User: The target is a DUF4382 domain-containing protein from Archaea, and the binder is an antibody Fv.

Target sequence: MRPENVTLTSLVMNISSVRVHRTGALNLTGEWITLNDTPRTLDIFQLNSITQLSSRSLPEGTINVVRIDVASVTANGSVNLIVPPGHLQAEPNAQVIGGMTTSIVVMPHVVCTGNGKFLLTPDLTASSMTSKD

Starting binder, HC then LC, each chain numbered sequentially: VH: DVQLQESGPSLVKPSQTLSLTCSVTGDSITDDAWSWIRKFPGNRLEYMGFVSRDGITEYNPSLKSRISITRDTSKNQYYLDLNSVTTEDTATYYCANFTLDYWGQGTLVTVSA VL: DIVLTQSPATLSVTPGNSVSLSCRASQSIGKRLHWYQQKSHESPRLLIKYASTLHSGIPSRFSGSGSGTDFTLSINSVETEDFGMYFCQQSEQLPWTFGGGTKLEIK

Backbone model:
């Protein structure tokens, strides 16, 4: 949904970290793994293609959660968007398989409020693919 | 791992303020946004509003200026105040996180003379 | 507000049979539709997020489908523990809204 009489020309996200939650196949109850904790700034409207946020080799298992910690979001250079929980999150249930690469692509969503404000919802749309290295 | 528990009076008189507390354990309330939802007799659910991790609030317009959601980060609690209640505000009140995947047990509040 | 219309209001089923519950939105909501179960004296329990994503810990006999305005929750081989109320909820536009519910009861 787009807000009335507002055209988004930039959406700058200040990302503080990318984390995943992994469950093992046999003997792990699950753990959070930081993929990247180096701050990064992205303007979503300046991307020409899918932009890689993080990549890391992981033990075999299931990635059941991807979380992107967000310090701030600014639209059109000046309008701060609310990220109510301070993070974006998806539940891709993607498999990590030895000798293969699993890609998880996520897409954020902007929602307007009844007062004409905007927020970025924490639930990401996610898709995953596994391919040979 | 995250647990939410509502508390407050079960009976409120018309024209008074309904005040509820949600106690959160297993997570800091500064790490998520937090919602209030109510369920009326007859199984109708209504989303009431939220408070963000930074203390910013958004409310259902149907509640207009009667609703206030606040929090106390030192107690890891957040609160609902609903002013000028009538018998139509009788409902089971739930606290939940923003994406509504963690819910409290609910507390029935009856508004009657 | 986006209105969600659930049907049927009540669905009677013999355990072991499969059922489908409908939720229809008054305008397109993409896949921003979520399904909850609520048993007597319990809080709602998230089953399905984003129309078709099974929530962690939910049995695989539950599934969801649809996009736009028409959505379906399916329960394959209903078990006795599945009886109760089922609600859909949209997160396309605030205020978030819920459907009126479908009661799943034993035949």
């Amino acid at each position: 949904m787009r807000p009335e009489n507002v055209t988004l020309t930039s959406l700058v996200m200040n990302i503080s970290s990318v984390r995943v939650h992994r469950t093992g196949a046999l003997n792990l109850t699950g753990e959070w793994i930081t993929l990247n904790d180096t701050p990064r700034t992205l303007d979503i409207f300046q991307l020409n293609s899918i932009t890689q946020l993080s990549s890391r080799s992981l033990p075999e298992g299931t990635i059941n959660v991807v979380r992107i910690d967000v310090a701030s979001v600014t639209a059109n250079g000046s309008v701060n968007l609310i990220v109510p929980p301070g993070h974006l999150q998806a539940e891709p249930n993607a498999q990590v398989i030895g000798g293969m690469t699993t890609s998880i692509v996520v897409m954020p969503h902007v929602v307007c409020t009844g007062n004409g404000k905007f927020l970025l919802t924490p639930d990401l749309t996610a898709s995953s693919m596994t391919s040979k290295d | 791992d995250v647990q939410l528990q509502e508390s407050g009076p079960s009976l409120v008189k018309p024209s008074q303020t309904l005040s509820l507390t949600c106690s959160v354990t297993g997570d800091s309330i500064t790490d998520d946004a937090w919602s209030w939802i109510r369920k009326f007799p007859g199984n109708r659910l209504e989303y009431m509003g939220f408070v963000s991790r930074d203390g910013i609030t958004e409310y259902n317009p149907s509640l207009k200026s009667r609703i206030s959601i606040t929090r106390d980060t030192s107690k890891n609690q957040y609160y609902l105040d609903l002013n000028s209640v009538t018998t139509e505000d009788t409902a089971t009140y739930y606290c939940a996180n923003f994406t509504l995947d963690y819910w409290g047990q609910g507390t029935l509040v009856t508004v009657s003379a | 507000d986006i209105v969600l219309t659930q049907s049927p209001a009540t669905l009677s089923v013999t355990p072991g049979n499969s059922v489908s519950l409908s939720c229809r939105a008054s305008q397109s909501i993409g896949k921003r539709l979520h399904w909850y179960q609520q048993k007597s004296h319990e809080s709602p329990r998230l089953l399905i997020k984003y129309a078709s994503t099974l929530h962690s810990g939910i049995p695989s006999r539950f599934s969801g489908s649809g996009s736009g305005t028409d959505f379906t929750l399916s329960i394959n081989s209903v078990e006795t523990e599945d009886f109760g109320m089922y609600f859909c909820q949209q997160s396309e536009q605030l205020p978030w809204t819920f459907g009126g519910g479908t009661k799943l009861e034993i035949k």

The structures and the changes in binding both come from a structure prediction model; nothing here is measured in the lab. Trial 1 is HC S52->R/LC Y50->F. Following these edits, how does the binder compare with the baseline in its predicted binding to the target?

Model: It is predicted to bind worse than the baseline, which stays as it was. In the baseline, HC S52 in CDR-H2 sits against target P84, and the side chain of LC Y50 in CDR-L2 hydrogen-bonds to the backbone of target D123. The variant has no reliable modelled pose, so its new contacts can't be read. One plausible factor is that phenylalanine has no hydroxyl with which to keep that hydrogen bond, but the trial doesn't separate the two edits.

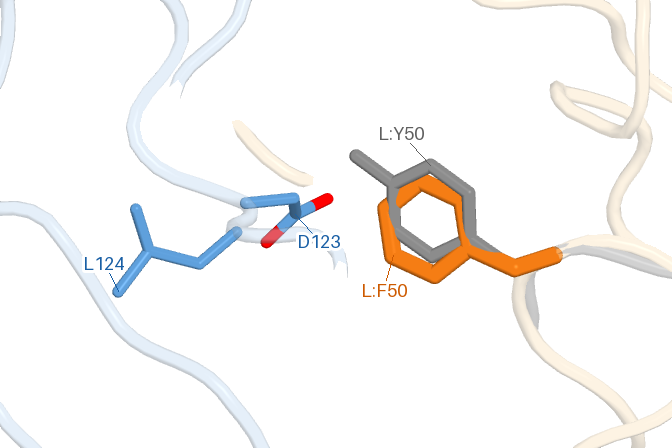
LC Y50->F, with the old side chain in gray, the new one in orange and target residues D123 and L124 in blue. Here and below, any dashes link polar atoms that lie close in one sampled model; the text counts only contacts that most of the models share.

User: Trial 2 is LC E92->I/LC Q93->F, both in CDR-L3. Would this variant be preferred over the baseline for engaging the target?

Model: No, the baseline is predicted to bind better, and it carries on unchanged. Before the edits, E92 and Q93 each make only slight contact with target V111. Afterwards the model gives no dependable placement. Two polar side chains become greasy ones, but the contacts don't show why that should hurt.

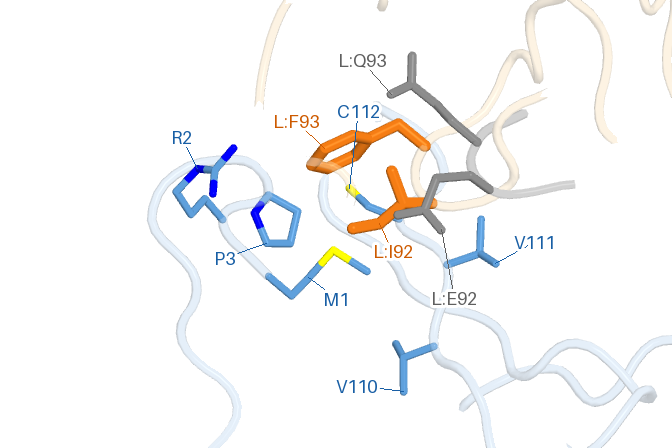
LC Q93->F and LC E92->I near target residues V110, V111 and C112.

User: Trial 3 is LC Y50->W/LC Q93->M. Does it leave the binder binding the target better or worse than the baseline?

Model: Neither; predicted binding looks about equal, so the baseline is kept. W50 loses Y50's hydrogen bond to the D123 backbone but still packs against D123 and adds target H109. M93 brushes V111, C112 and T113, where Q93 grazed V111 alone. The tryptophan's larger aromatic surface may make up for the lost hydrogen bond.

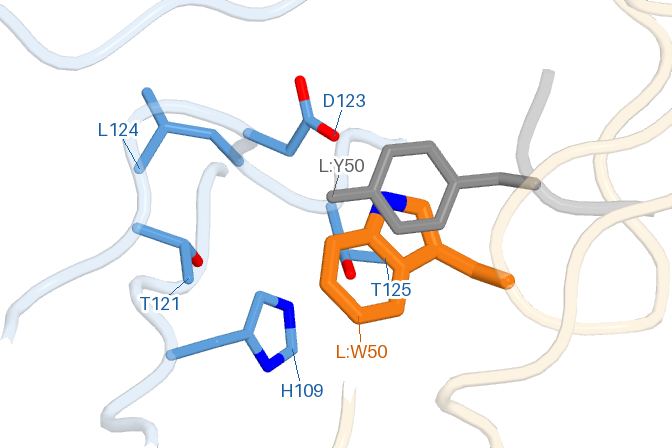
LC Y50->W beside target residues H109 and D123.

User: Trial 4 is HC I56->V/HC T99->N. Does the binder attach to the target better than before?

Model: No, about as before, by prediction, and neither edit is carried forward. HC I56 in CDR-H2 packs against target I82, and the shorter V56 touches it only lightly. HC T99 in CDR-H3 lies against P122 and D123; N99 keeps P122 and forms a hydrogen bond to D123. A small loss at one position may offset a small gain at the other.

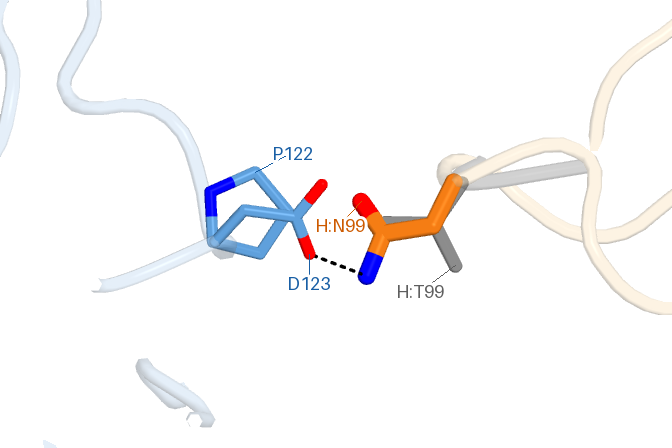
HC T99->N beside target residues P122 and D123.

User: Trial 5 is HC R53->N/HC F98->T. Following these edits, how does the binder compare with the baseline?

Model: It is predicted to bind far worse, and the baseline stands. HC R53 in CDR-H2 pairs backbone to backbone with target P84 and packs on P85 and G86. HC F98 in CDR-H3 packs on P84 and P122. The variant has no trustworthy pose. Threonine offers these prolines much less surface than phenylalanine, which may contribute, though the two edits can't be told apart.

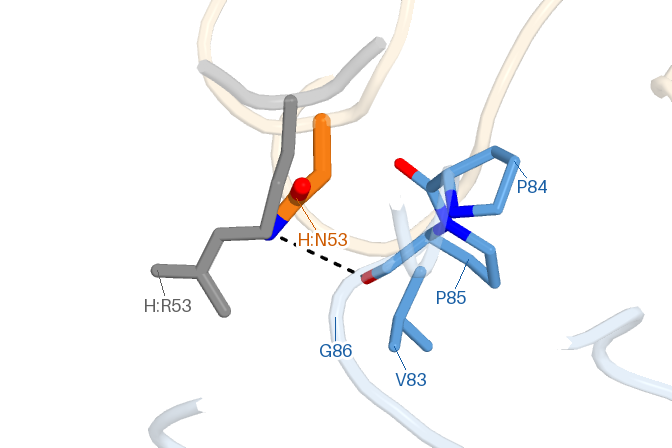
HC R53->N near target residues V83, P84, P85 and G86.

User: Trial 6 is HC F50->I/HC I56->V. Would this variant be preferred over the baseline?

Model: No, the baseline is predicted to bind much better, and it remains in place. HC F50 in CDR-H2 packs on target P84 and L119, while I56 covers I82. The variant's placement is too uncertain to read. Since I56->V came at no clear cost in trial 4, suspicion falls on F50->I, which gives up an aromatic ring, but no trial tests that edit alone.

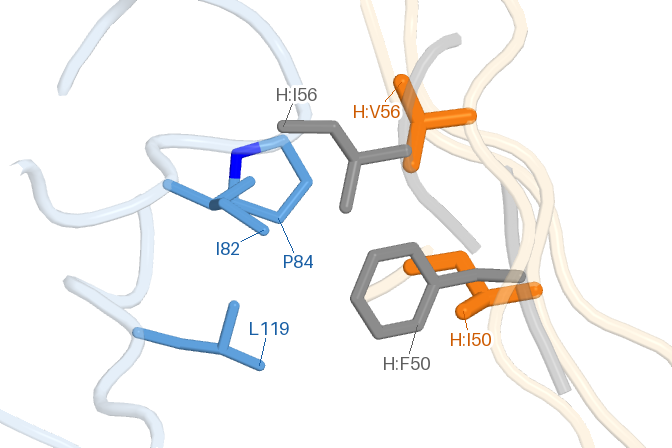
HC F50->I and HC I56->V near target residues I82, P84 and L119.

User: Trial 7 is HC A33->V/HC E58->S. Does it leave binding better or worse?

Model: Much worse, by prediction, so neither edit is kept. HC A33 in CDR-H1 nestles against target P84 and P85. HC E58 in CDR-H2 packs on T113 and forms a salt bridge with K117. No dependable pose emerges for the variant. Serine carries no charge, so it can't maintain that salt bridge, a likely part of the loss; what V33 contributes is unclear.

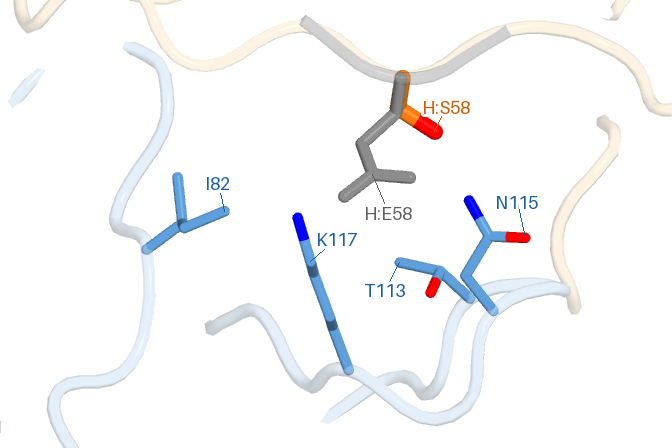
HC E58->S near target residues T113, N115 and K117.

User: Trial 8 is HC I56->V/LC G30->S. Is the binder expected to attach better than before?

Model: No, about the same, and the baseline doesn't change. V56 still packs on target I82, as I56 does. LC G30 in CDR-L1 has no steady contact with the target, and neither does S30. Valine is nearly as greasy as isoleucine, which probably explains why the swap is tolerated.

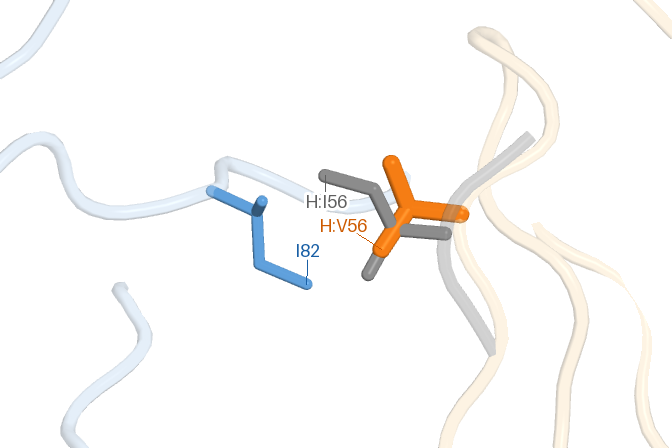
HC I56->V beside target residue I82.

User: Trial 9 is HC F50->I/HC S52->G. How does this binder compare with the baseline?

Model: It is predicted to bind far worse, and the baseline is retained. Both starting residues pack on target P84, and F50 also covers L119. The model finds no convincing pose for the variant. Both replacements are smaller, so weaker cover over P84 is a reasonable inference, with the blame still shared between them.

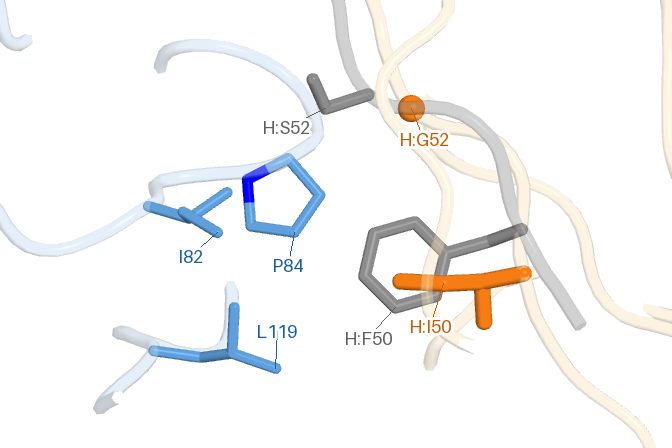
HC F50->I and HC S52->G near target residues I82, P84 and L119.

User: Trial 10 is HC R53->H/LC Y50->R. Would this variant be preferred over the baseline?

Model: Yes, it is predicted to bind better, and it becomes the new baseline. H53 keeps the backbone pairing with target P84 and packs on P84, P85 and G86. R50 replaces Y50's hydrogen bond with a salt bridge to D123, a natural match of opposite charges. HC F50 and E58 also gain contact with I82, while HC D32 and A33 lose P85 and HC T99 loses D123. The gain belongs to the pair.

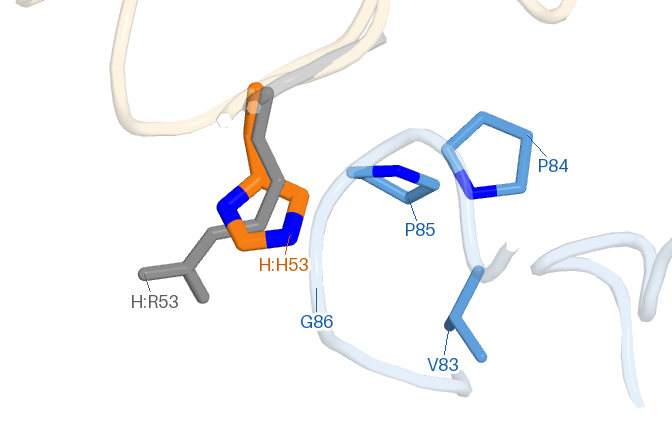
HC R53->H near target residues V83, P84, P85 and G86.

User: Trial 11 adds LC R32->W/LC P95->Q to that baseline. Is predicted binding better or worse?

Model: Better, and both edits are carried forward. LC R32 in CDR-L1 hydrogen-bonds to target H109 and packs on it. W32 keeps both contacts and extends to D123 and T125. In CDR-L3, P95 barely meets G114, and Q95 has no steady contact. The broad aromatic side chain at position 32 plausibly helps, though the edits aren't tested separately.

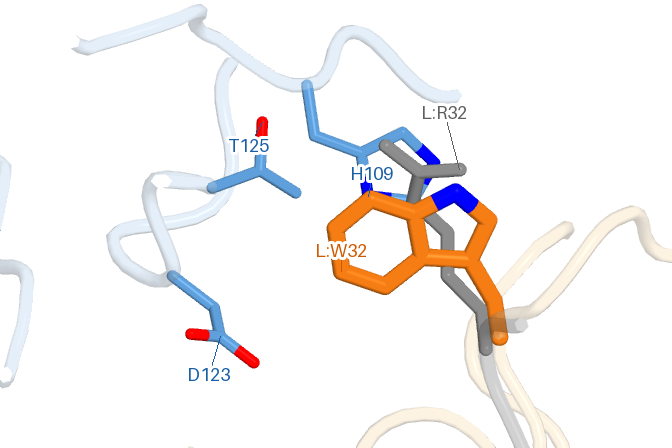
LC R32->W beside target residues H109, D123 and T125.

User: Trial 12 is HC E58->D/LC L94->V. Does the binder attach better than before?

Model: Yes, predicted binding improves, and this variant becomes the baseline. D58 keeps the salt bridge with target K117 and the hydrogen bond to N115, gives up I82, and adds a hydrogen bond to T113. In CDR-L3, V94 loses L119 but keeps T113, and its backbone now pairs with G114 as well as C112. Nearby, HC Y59's backbone hydrogen-bonds to N115 and HC P61 packs on G114. Retaining the negative charge opposite K117 fits the result, but the credit is shared.

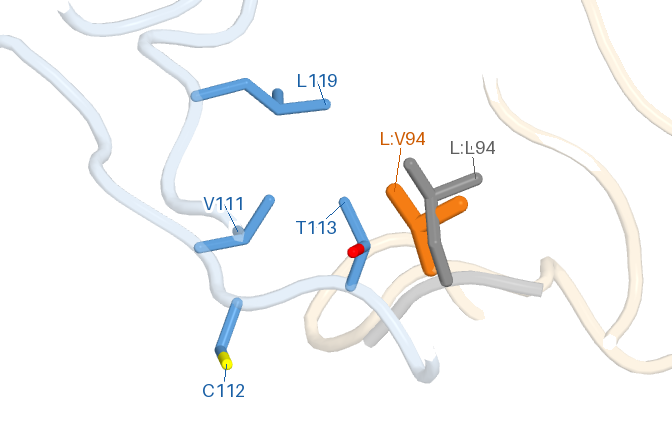
LC L94->V near target residues V111, C112, T113 and L119.

User: Trial 13 is HC F98->L/LC V94->I. How does it compare with the new baseline?

Model: It is predicted to bind far worse, so the baseline holds. L98 keeps target L119 but loses P84 and P122. I94 packs on V111 and T113 but loses the backbone pairing with C112 and G114. HC A33, F50 and S52 all lose P84 too, which outweighs new contacts from HC H53 to V83 and LC W96 to L119. Leucine lacks phenylalanine's flat ring, which may suit the prolines better.

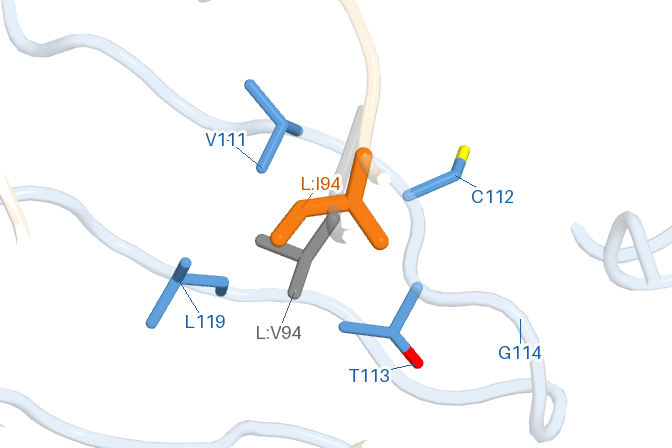
LC V94->I near target residues V111, C112, T113, G114 and L119.

User: Trial 14 is HC D58->A/LC K31->D. Would this variant be preferred?

Model: No, the baseline is predicted to bind far better and is kept. A58 loses every contact D58 makes with target T113, N115 and K117. LC K31 in CDR-L1 packs on T125, and D31 doesn't. Hydrogen bonds from HC Y59 to N115 and from LC W32 to H109 vanish as well, along with HC P61's contact with G114. Alanine can neither pair with K117's charge nor hydrogen-bond through its side chain, a likely part of the drop.

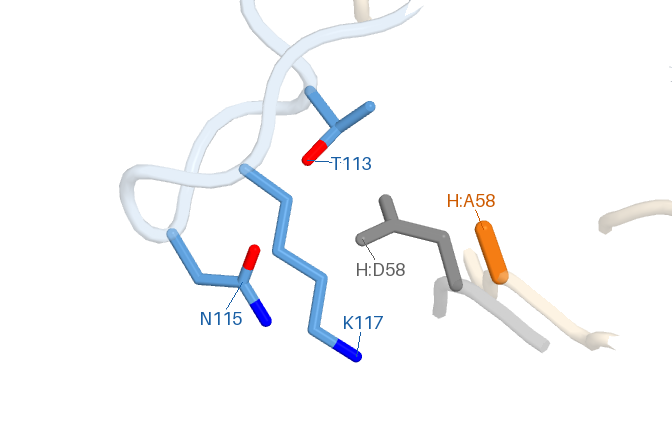
HC D58->A near target residues T113, N115 and K117.

User: Which design is best overall, and what does this target want from a binder?

Model: The best is the trial 12 variant, predicted to bind far better than the start, with moderate confidence in its interface.

Final binder, HC then LC: VH: DVQLQESGPSLVKPSQTLSLTCSVTGDSITDDAWSWIRKFPGNRLEYMGFVSHDGITDYNPSLKSRISITRDTSKNQYYLDLNSVTTEDTATYYCANFTLDYWGQGTLVTVSA VL: DIVLTQSPATLSVTPGNSVSLSCRASQSIGKWLHWYQQKSHESPRLLIKRASTLHSGIPSRFSGSGSGTDFTLSINSVETEDFGMYFCQQSEQVQWTFGGGTKLEIK

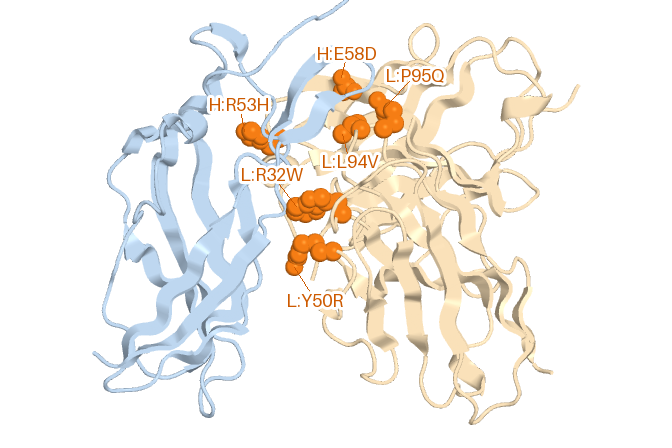
The whole final complex, with the target in pale blue, the binder in pale orange and the side chains that differ from the start as orange spheres.

The predictions favor aromatic side chains at HC 50 and 98, covering target P84 and L119; every trial that replaces either one fares far worse, though always alongside another edit. Small residues at HC 33 and 52 fit beside P84, but their own effects remain unisolated. HC 53 works as histidine, and HC 56 needs only a greasy residue against I82, since valine does about as well as isoleucine.

HC 58 wants a negative charge facing K117: aspartate and glutamate both serve, while serine and alanine appear in much weaker variants. On LC, arginine at 50 suits the acidic D123, and tryptophan at 32 spans H109, D123 and T125. Valine at LC 94 accompanies backbone pairing with C112 and G114, which is lost with isoleucine.

What to avoid, on these predictions, is trimming the aromatics over P84 or removing the charge opposite K117. Swapping LC E92 and Q93 together for greasy residues also looks unwise, for reasons the contacts leave open.